# Swaps at the minibinder interface with Beta-hydroxyacyl-ACP dehydratase

The target is a bacterial Beta-hydroxyacyl-ACP dehydratase, and the binder is a 65-residue minibinder.

Target sequence: MRYLLVDRVTGWEAGRFMEGVKNVTLSEDFLEHHFPRFPVMPGSLLVEALAQLAGWLEGAGTGFKSWLLLERVRSVKYYGFALPGDQVALRVEAAGEEEGLRLFKGVAAVEGKRRAVADFAARAVALADYEDPEEQRARFRVLRREAPFPEAMQ

Starting binder, the first reference: MYLKPVKVTDVDFSPAPNKNGKIVLTEIYEVVDEDGKEKTVKVEFIRRRRVFGNWRFVLPEFVDV

Computed backbone of the complex, before any changes:
């Protein structure tokens, strides 16, 4: 299953930071067994969500020539669960480079309370080796709420 | 039957050894069963290196301590 863990991009500045959201729903395939009668957003997928957000930052900041893939989790701390019905606020900040990897600090929070804080390293790749850059550009417009809709929507 | 999660204690990312290898994202949970017994559960998500965001959930399994 392809997990698209960024539902909206709410703010960004190229080379510095990106903010977005992940809405946790009961229809996500892993929640049936993670855990039965006690569905919680996987803590590892919060880190993946932050890594995908860093990918969006790189994509948007480079005209969709470059992307970032998670390479290493340097540290992570968890403060609680994200649950079905939660909107997880995501933020990543560029934190330099080390050994050819791009470094990030990431935070996932629900209603202003931290759920996860991660330091991670990502590897830059050519986006075209993985995705059609035009498809990612179009998806970014959707995530920014900038995709055109019929005039009746206004 | 259920396993009530108490906390997630670890997350690890294992990069693929080559371009066609599998990437594994692993998490460890402390859980409590219906009888109140504490257990440890491993959960994995797996994808191929060249397939962007296409994770496969692996059913949770108990981990011996």
């Amino acid at each position: 299953m392809r997990y698209l863990l960024v539902d909206r991009v709410t703010g960004w500045e190229a080379g510095r930071f990106m903010e977005g959201v992940k809405n946790v729903t009961l229809s996500e395939d892993f929640l049936e067994h993670h855990f039965p009668r006690f569905p919680v957003m996987p803590g590892s997928l919060l880190v993946e969500a932050l890594a995908q957000l860093a990918g969006w930052l790189e994509g948007a900041g480079t005209g969709f020539k470059s992307w970032l893939l998670l390479e290493r989790v340097r540290s992570v701390k968890y403060y609680g669960f994200a649950l079905p019905g939660d909107q997880v606020a995501l933020r990543v900040e560029a934190a330099g480079e080390e050994e050819g990897l791009r470094l990030f600090k990431g935070v996932a929070a629900v209603e202003g309370k931290r759920r996860a804080v991660a330091d991670f390293a990502a590897r830059a790749v050519a986006l075209a080796d993985y995705e059609d850059p035009e498809e990612q550009r179009a998806r970014f417009r959707v995530l920014r709420r900038e995709a055109p809709f019929p005039e009746a929507m206004q | 039957m259920y396993l009530k999660p108490v906390k997630v204690t670890d997350v690890d990312f294992s990069p693929a050894p080559n371009k066609n290898g599998k990437i594994v994202l692993t998490e460890i949970y402390e859980v409590v069963d219906e009888d109140g017994k504490e257990k440890t559960v491993k959960v994995e998500f797996i994808r191929r290196r060249r397939v962007f965001g296409n994770w496969r959930f692996v059913l949770p399994e108990f981990v011996d301590v």

Nothing here was measured in a laboratory: the structures are computed, and each effect was called from a structure prediction model's own score for the interface.

## L3F + E27Y + F52R

This candidate changed two loop residues, Leu3 and Phe52, and Glu27 on the second strand. Together the swaps were predicted to be severely harmful, and the reference stayed as it was. In the reference, the Glu27 side chain hydrogen-bonded to target His34 and Ser44 and to the backbone of Gly43 and Ser44. Phe52 packed against target Trp67, Leu69 and Tyr130. The candidate's interface was too uncertain to read new contacts. Tyrosine cannot supply glutamate's negative charge, which may be part of the loss.

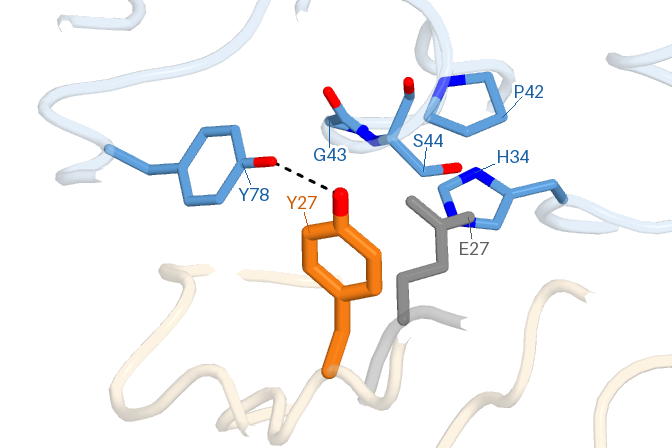
Close-up of E27Y, with the old side chain in gray, the new one in orange and target residues His34, Pro42, Gly43, Ser44 and Tyr78 in blue. Only one of the repeated predictions is pictured each time, with dashes for its possible hydrogen bonds; only those that persist from model to model count as bonds in the text.

## P5Y + F13H + L25K + E34D

Here Pro5 and Phe13 on the first strand, Leu25 on the second and Glu34 in a loop were replaced. Predicted binding was far weaker, so none of the swaps was kept. Pro5 had packed on target Phe35, Phe38, Val40 and Phe81, Phe13 on Leu70 and Glu71, and Leu25 on Ser44; Glu34 only grazed Arg37. No dependable contacts could be assigned afterwards. Lysine probably suits position 25 poorly because it brings a charge to a spot held by a nonpolar side chain.

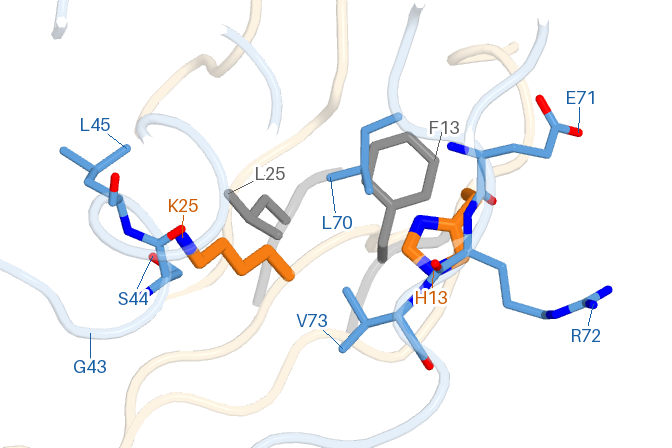
Close-up of F13H and L25K, laid onto the earlier design's pose, with target residues including Ser44, Leu45, Leu70 and Glu71.

## K4R + I23L + V51P + N54I

This candidate combined a first-strand swap, K4R, with three in loops. The set was predicted to boost binding, and all four swaps were carried into a new reference. Arg4 kept lysine's packing on target Phe38, and Leu23 made only a slight contact with Leu70. Pro51 packed on Trp67, Leu69, Tyr130 and Glu131, where Val51 had no steady contact. Ile54 gave up a side-chain hydrogen bond to the Met1 backbone but packed on Tyr3, Leu45 and Glu48. The added nonpolar contact at 51 and 54 is a plausible reason for the gain, though the swaps were not separated.

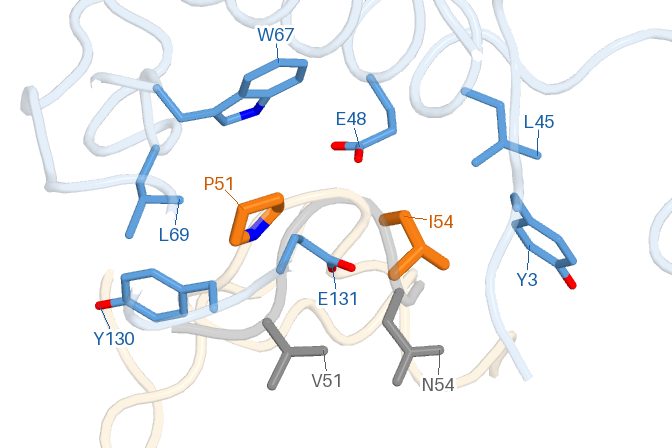
Close-up of N54I and V51P, with the old binder laid onto the new pose and target residues including Tyr3, Leu45, Trp67 and Tyr130.

## D12E + E34I + F52I

These swaps altered Asp12 on the first strand and loop residues Glu34 and Phe52. The modelled interaction got weaker, and the reference was retained. Neither Asp12 nor Glu34 had a steady target contact before or after. Phe52, by contrast, had packed on target Arg2, Leu4, Gln52, Trp56, Trp67 and Gln136, while Ile52 made only slight contact with Glu48 and Gln52. The smaller side chain probably filled this site less well.

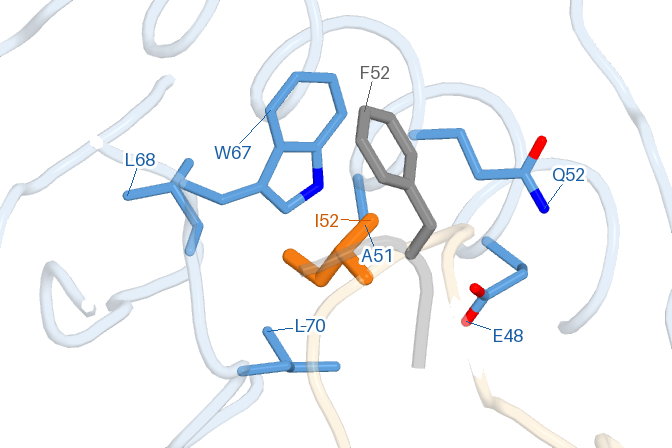
Close-up of F52I, with the old binder laid onto the new pose and target residues including Glu48, Gln52, Trp67 and Leu70.

## V6L + R49D + W55F

One first-strand residue and two loop residues changed in this candidate. Predicted binding was stronger, and the three swaps joined the reference. Leu6 touched target Phe81 as lightly as Val6 had. At position 49, a salt bridge between arginine and target Glu71 gave way to one between aspartate and target Arg123. Phe55 made slight contacts with Met1 and Tyr3. The reversed charge at 49 found an oppositely charged partner, which may have helped, but the contacts do not show which swap mattered most.

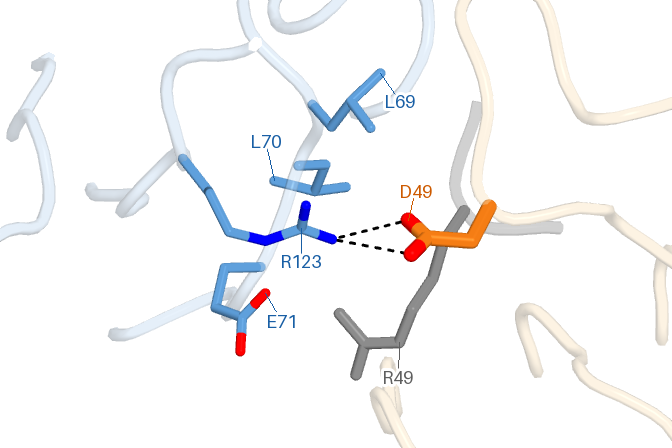
Close-up of R49D, with target residues Leu69, Leu70, Glu71 and Arg123.

## Y2Q + R4K + F13W + R50I

This candidate altered loop residues Tyr2 and Arg50 and first-strand residues Arg4 and Phe13. It was predicted to diminish binding, and the reference did not change. Gln2 and Lys4 kept the packing of the residues they replaced. Trp13 held on to target Val73 but lost Leu70 and Glu71. Ile50 still packed on Tyr130, without arginine's salt bridge to Glu131 or its side-chain hydrogen bond to the Tyr130 backbone. Losing that charge is a likely contributor.

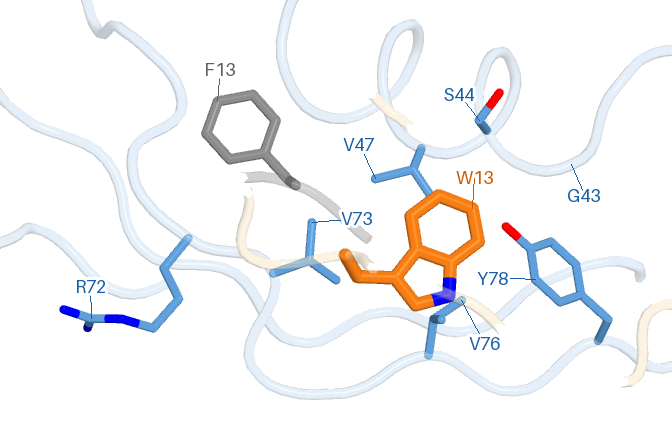
Close-up of F13W, with target residues including Ser44, Arg72, Val73, Val76 and Tyr78.

## L6M + F13V + L25F

All three swaps exchanged one nonpolar side chain for another on the first two strands. The result was predicted to be harmful, and the swaps were dropped. Met6 still only grazed target Phe81. Val13 kept Leu70 and Val73 but lost Glu71, whereas Phe25 added Glu48 and Leu70 to the existing contact with Ser44. Extra contact at 25 therefore did not rescue the candidate. Valine's smaller size at 13 may have left that site less well filled.

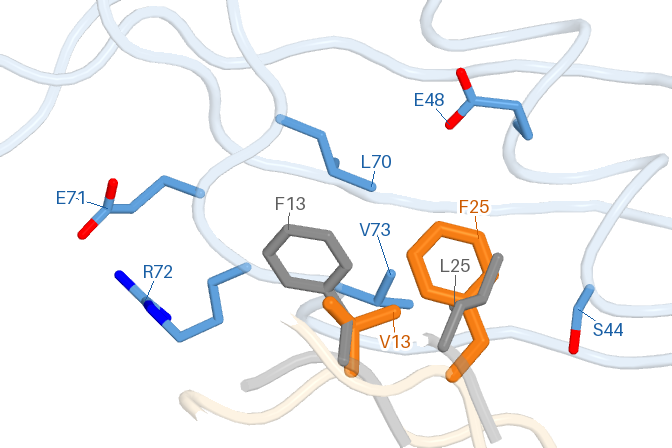
Close-up of F13V and L25F, with target residues including Ser44, Glu48, Leu70 and Val73.

## R50I + F52Q + F55W

Three nearby loop positions changed here. The modelled interaction weakened, leaving the reference in place. Ile50 had no steady target contact, and Gln52 made only slight ones with Trp67 and Gln136. Trp55 did gain packing on target Tyr3 and Glu48 and a hydrogen bond to Glu48, but this was not enough to offset the rest. A polar glutamine was probably a poor stand-in for phenylalanine beside the target's tryptophans.

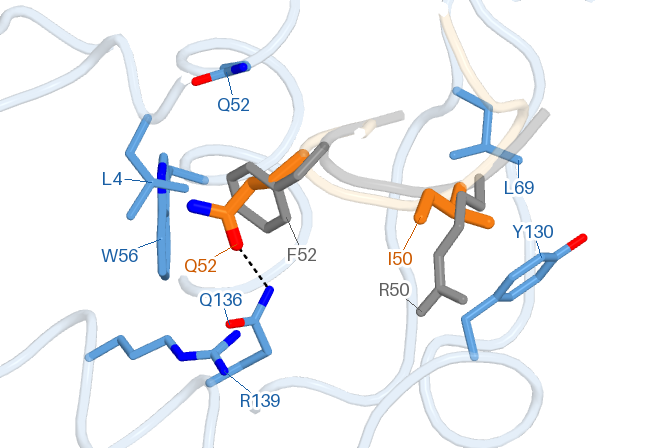
Close-up of F52Q and R50I, with target residues including Gln52, Trp56, Tyr130 and Gln136.

## L3E + K7G + P51E

This candidate placed glutamate at loop positions 3 and 51 and glycine at position 7 on the first strand. Predicted binding fell sharply, and the reference was unchanged. Leu3 had packed on target Phe35 and Pro51 on Trp67, Leu69 and Tyr130, while Lys7 merely brushed Phe81. The new interface could not be placed reliably. Charged glutamates probably fit poorly in these largely nonpolar surroundings.

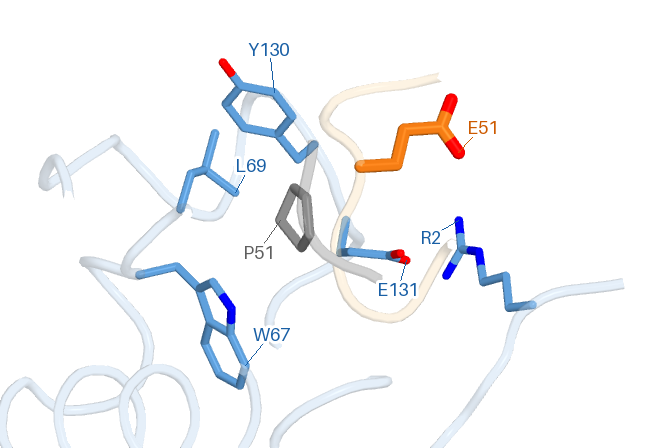
Close-up of P51E, with target residues Arg2, Trp67, Leu69, Tyr130 and Glu131.

## E27R + D49Y + P60V

The swaps fell on the second strand at Glu27 and in loops at Asp49 and Pro60. They were predicted to be strongly harmful as a set, and none was adopted. Besides the hydrogen bonds of Glu27, the reference had a salt bridge from Asp49 to target Arg123 and packing of Pro60 on Phe35. The candidate gave no trustworthy replacement contacts. Arginine reverses the charge at 27, a likely mismatch for a site that had suited an acid.

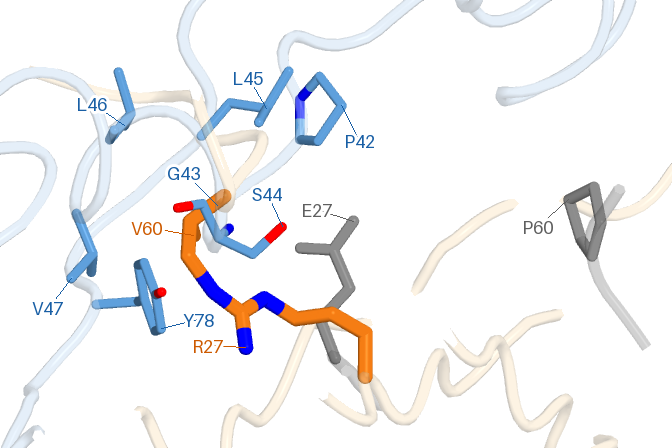
Close-up of E27R and P60V, laid onto the earlier design's pose, with target residues including Pro42, Gly43, Ser44 and Tyr78.

## Y2V + V8Y + E27I + F52I

This candidate modified loop residues Tyr2 and Phe52 and strand residues Val8 and Glu27. Predicted binding was much weaker, so the reference held. Tyr2 had packed on target Arg37 and Phe38, and Val8 on Tyr78. The contacts of the new side chains could not be modelled with confidence. Isoleucine at 27 cannot hydrogen-bond through its side chain, which offers one plausible cause among four simultaneous swaps.

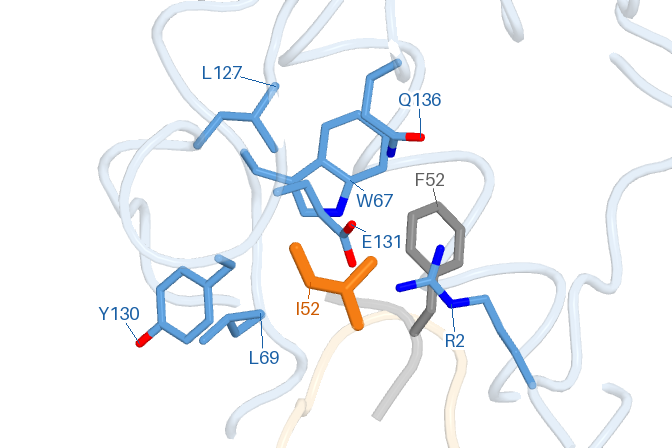
Close-up of F52I, with target residues including Arg2, Trp67, Leu69, Tyr130 and Gln136.

## E34A + R50Y + F55M + R56M

Four loop side chains were exchanged. The combination was predicted to diminish binding greatly, and it was discarded. Ala34 lost a salt bridge to target Arg37, and Tyr50 lost the one to Glu131, although it packed on Leu69 and hydrogen-bonded to the Leu70 backbone. Met55 gained packing on Tyr3 and Glu48, while Met56 had no steady contact. The salt bridge between Asp49 and Arg123 also disappeared. Fewer charge pairs may explain part of the drop.

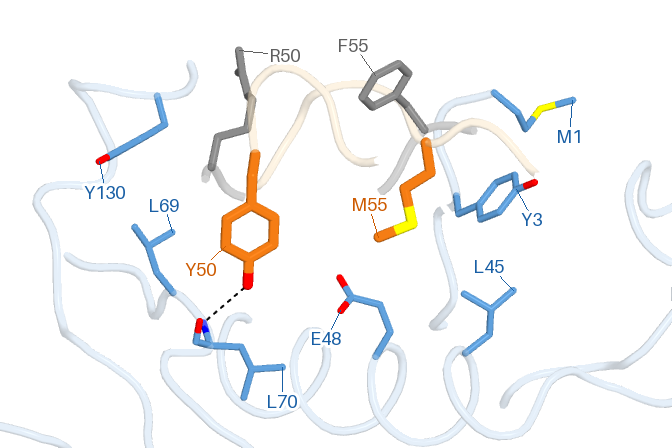
Close-up of R50Y and F55M, with target residues including Met1, Tyr3, Glu48, Leu69 and Tyr130.

## V41L + R50Y + F52Y + R56E

A third-strand swap, V41L, was joined here by three in loops. The modelled interaction became far weaker, and the reference stood. Leu41 packed more firmly on target Phe35, and Tyr52 kept several contacts while adding a hydrogen bond to Arg139. Tyr50 hydrogen-bonded to Glu131 in place of arginine's salt bridge; Glu56 had no steady contact. The gains make the size of the loss hard to explain from contacts alone.

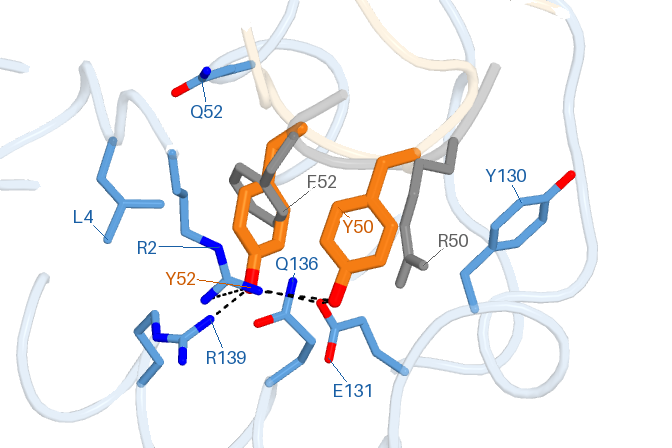
Close-up of F52Y and R50Y, with target residues including Arg2, Gln52, Glu131, Gln136 and Arg139.

## P5V + V8L + F52M

Two first-strand residues and loop residue Phe52 received other nonpolar side chains. This was predicted to be severely harmful, and no swap was retained. The reference's Pro5 packed on target Phe35, Phe38, Val40 and Phe81, Val8 on Tyr78, and Phe52 on Trp56 and Trp67 among others. With no reliable interface for the candidate, the contacts cannot say which replacement did the damage.

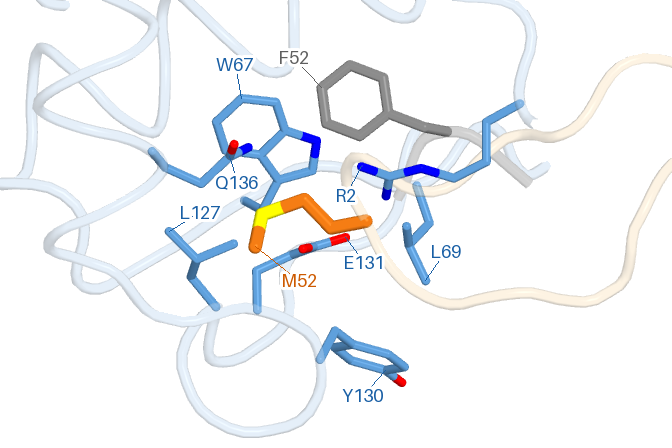
Close-up of F52M, laid onto the earlier design's pose, with target residues including Arg2, Trp67, Leu69 and Tyr130.

## L6S + E27R + V43A + R50P

This candidate changed one residue on each of the three strands and Arg50 in a loop. Predicted binding was again far weaker, with the reference unaffected. Val43 had packed on target His34 and Phe35, close to where Glu27 made its hydrogen bonds. Arg50 had paired with Glu131. The model gave no firm view of the new contacts. Changing the charge at both 27 and 50 probably cost favorable polar interactions.

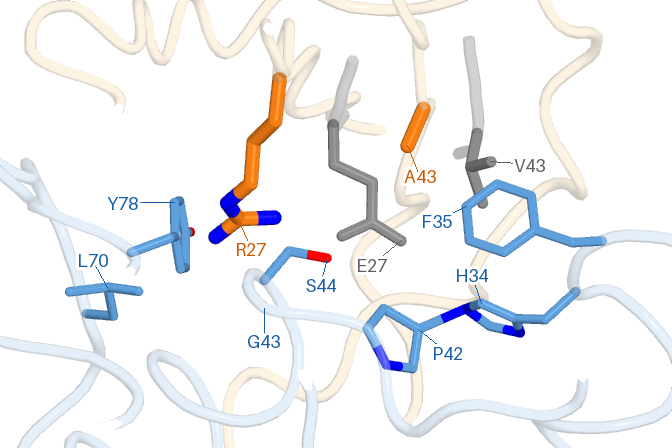
Close-up of E27R and V43A, with target residues including His34, Phe35, Gly43 and Ser44.

## K7F + F13L + F55Q

The swaps affected Lys7 and Phe13 on the first strand and Phe55 in a loop. They were predicted to be harmful together, and the reference was kept. Phe7 touched target Phe81 no more than lysine had. Leu13 packed on Leu70 and Glu71 but lost Val73, and Gln55 lost its slight contact with Tyr3. Leucine's smaller side chain may have covered less of the surface at 13.

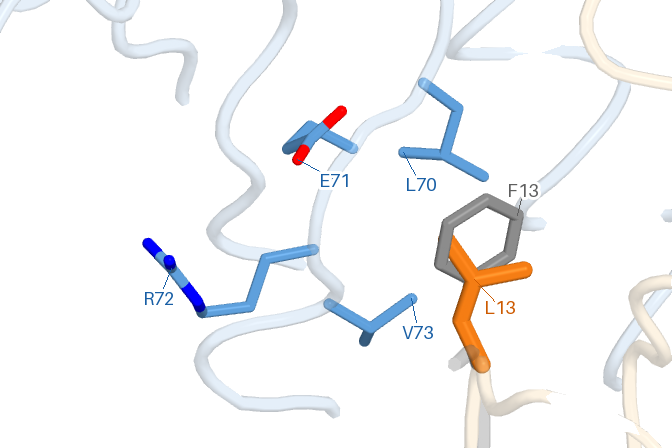
Close-up of F13L, with target residues Leu70, Glu71, Arg72 and Val73.

## V8I + F55H + F57M

This candidate combined a first-strand swap with two in loops. It was predicted to be helpful, and all three swaps entered the reference. Ile8 kept the packing on target Tyr78 and added Gly43. His55 made slight contacts with Met1, Arg2 and Tyr3. Met57 preserved its backbone hydrogen bond to Tyr3 and its packing on Phe30, His33 and His34. Contacts changed too little to explain the gain with confidence.

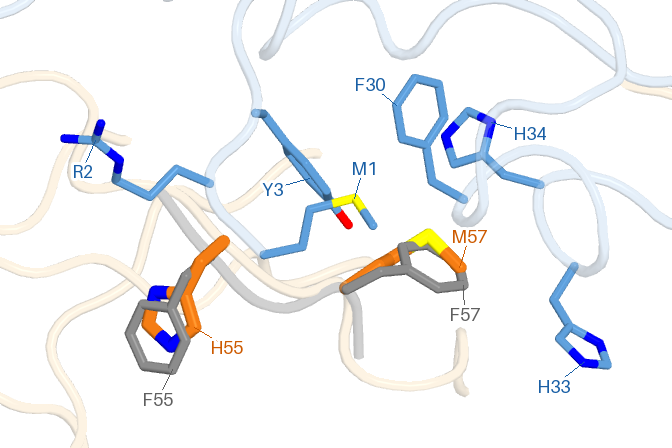
Close-up of F57M and F55H, with target residues including Met1, Tyr3, Phe30, His33 and His34.

## Y2N + R47K + P60Q

Three loop swaps made up this candidate. Predicted binding was weaker, and the reference was left intact. Asn2 packed on target Arg37 instead of Phe38, and Gln60 only skimmed His33 and Phe35, where proline had packed. Lys47 gained packing on Glu48 and Leu70 and a salt bridge with Glu48, without rescuing the whole. Asparagine's small polar side chain was probably a weaker partner for Phe38 than tyrosine.

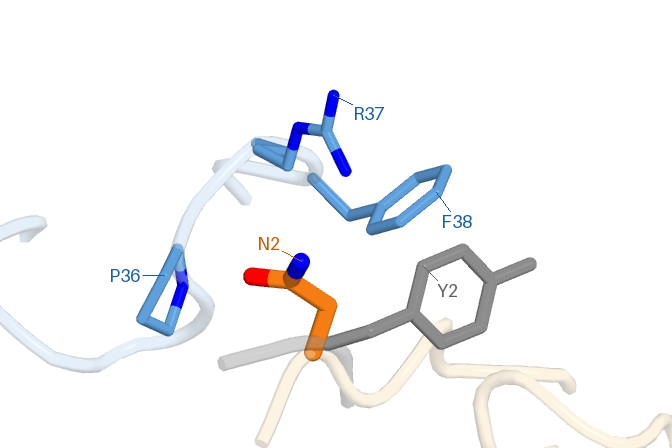
Close-up of Y2N, with target residues Pro36, Arg37 and Phe38.

## Final design

The reference set by V8I + F55H + F57M remained the best overall, with predicted binding far stronger than the starting design's.

Final binder sequence: MYLRPLKITDVDFSPAPNKNGKLVLTEIYEVVDEDGKEKTVKVEFIRRDRPFGIHRMVLPEFVDV

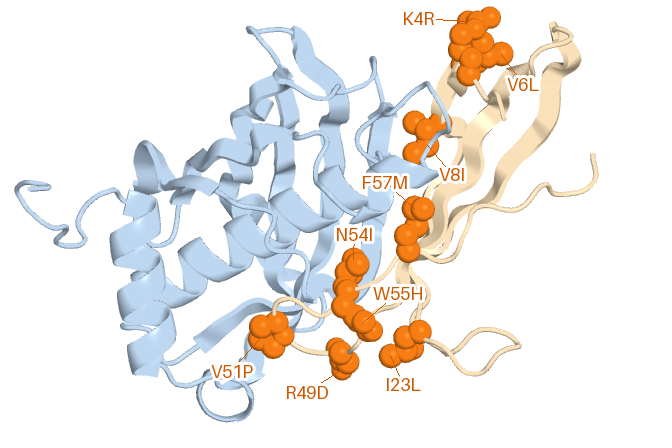
The whole final complex, with the target in pale blue, the binder in pale orange and the side chains that differ from the start as orange spheres.

## What this target wants from a binder

The predictions favor an acid at position 27: glutamate meets target His34, Gly43 and Ser44, and every candidate with tyrosine, arginine or isoleucine there fared far worse. They also favor phenylalanine at 52, beside Trp56 and Trp67; isoleucine, glutamine, arginine, methionine and tyrosine all appeared in weaker candidates.

On the first strand, proline at 5, a compact branched side chain at 8 and phenylalanine at 13 are the favored choices. Leucine at 25 is preferred over lysine or phenylalanine. In the loops, the predictions support proline at 51 and isoleucine at 54 for nonpolar contact, arginine at 50 opposite Glu131, and aspartate at 49 opposite Arg123. Position 55 is less clear, since phenylalanine and histidine came with gains despite touching the target only lightly.

The predictions advise against charge on the nonpolar patches, loss of the acid at 27, and judging a swap by added contacts alone. Because swaps were always tested in groups, the share owed to any single position remains uncertain.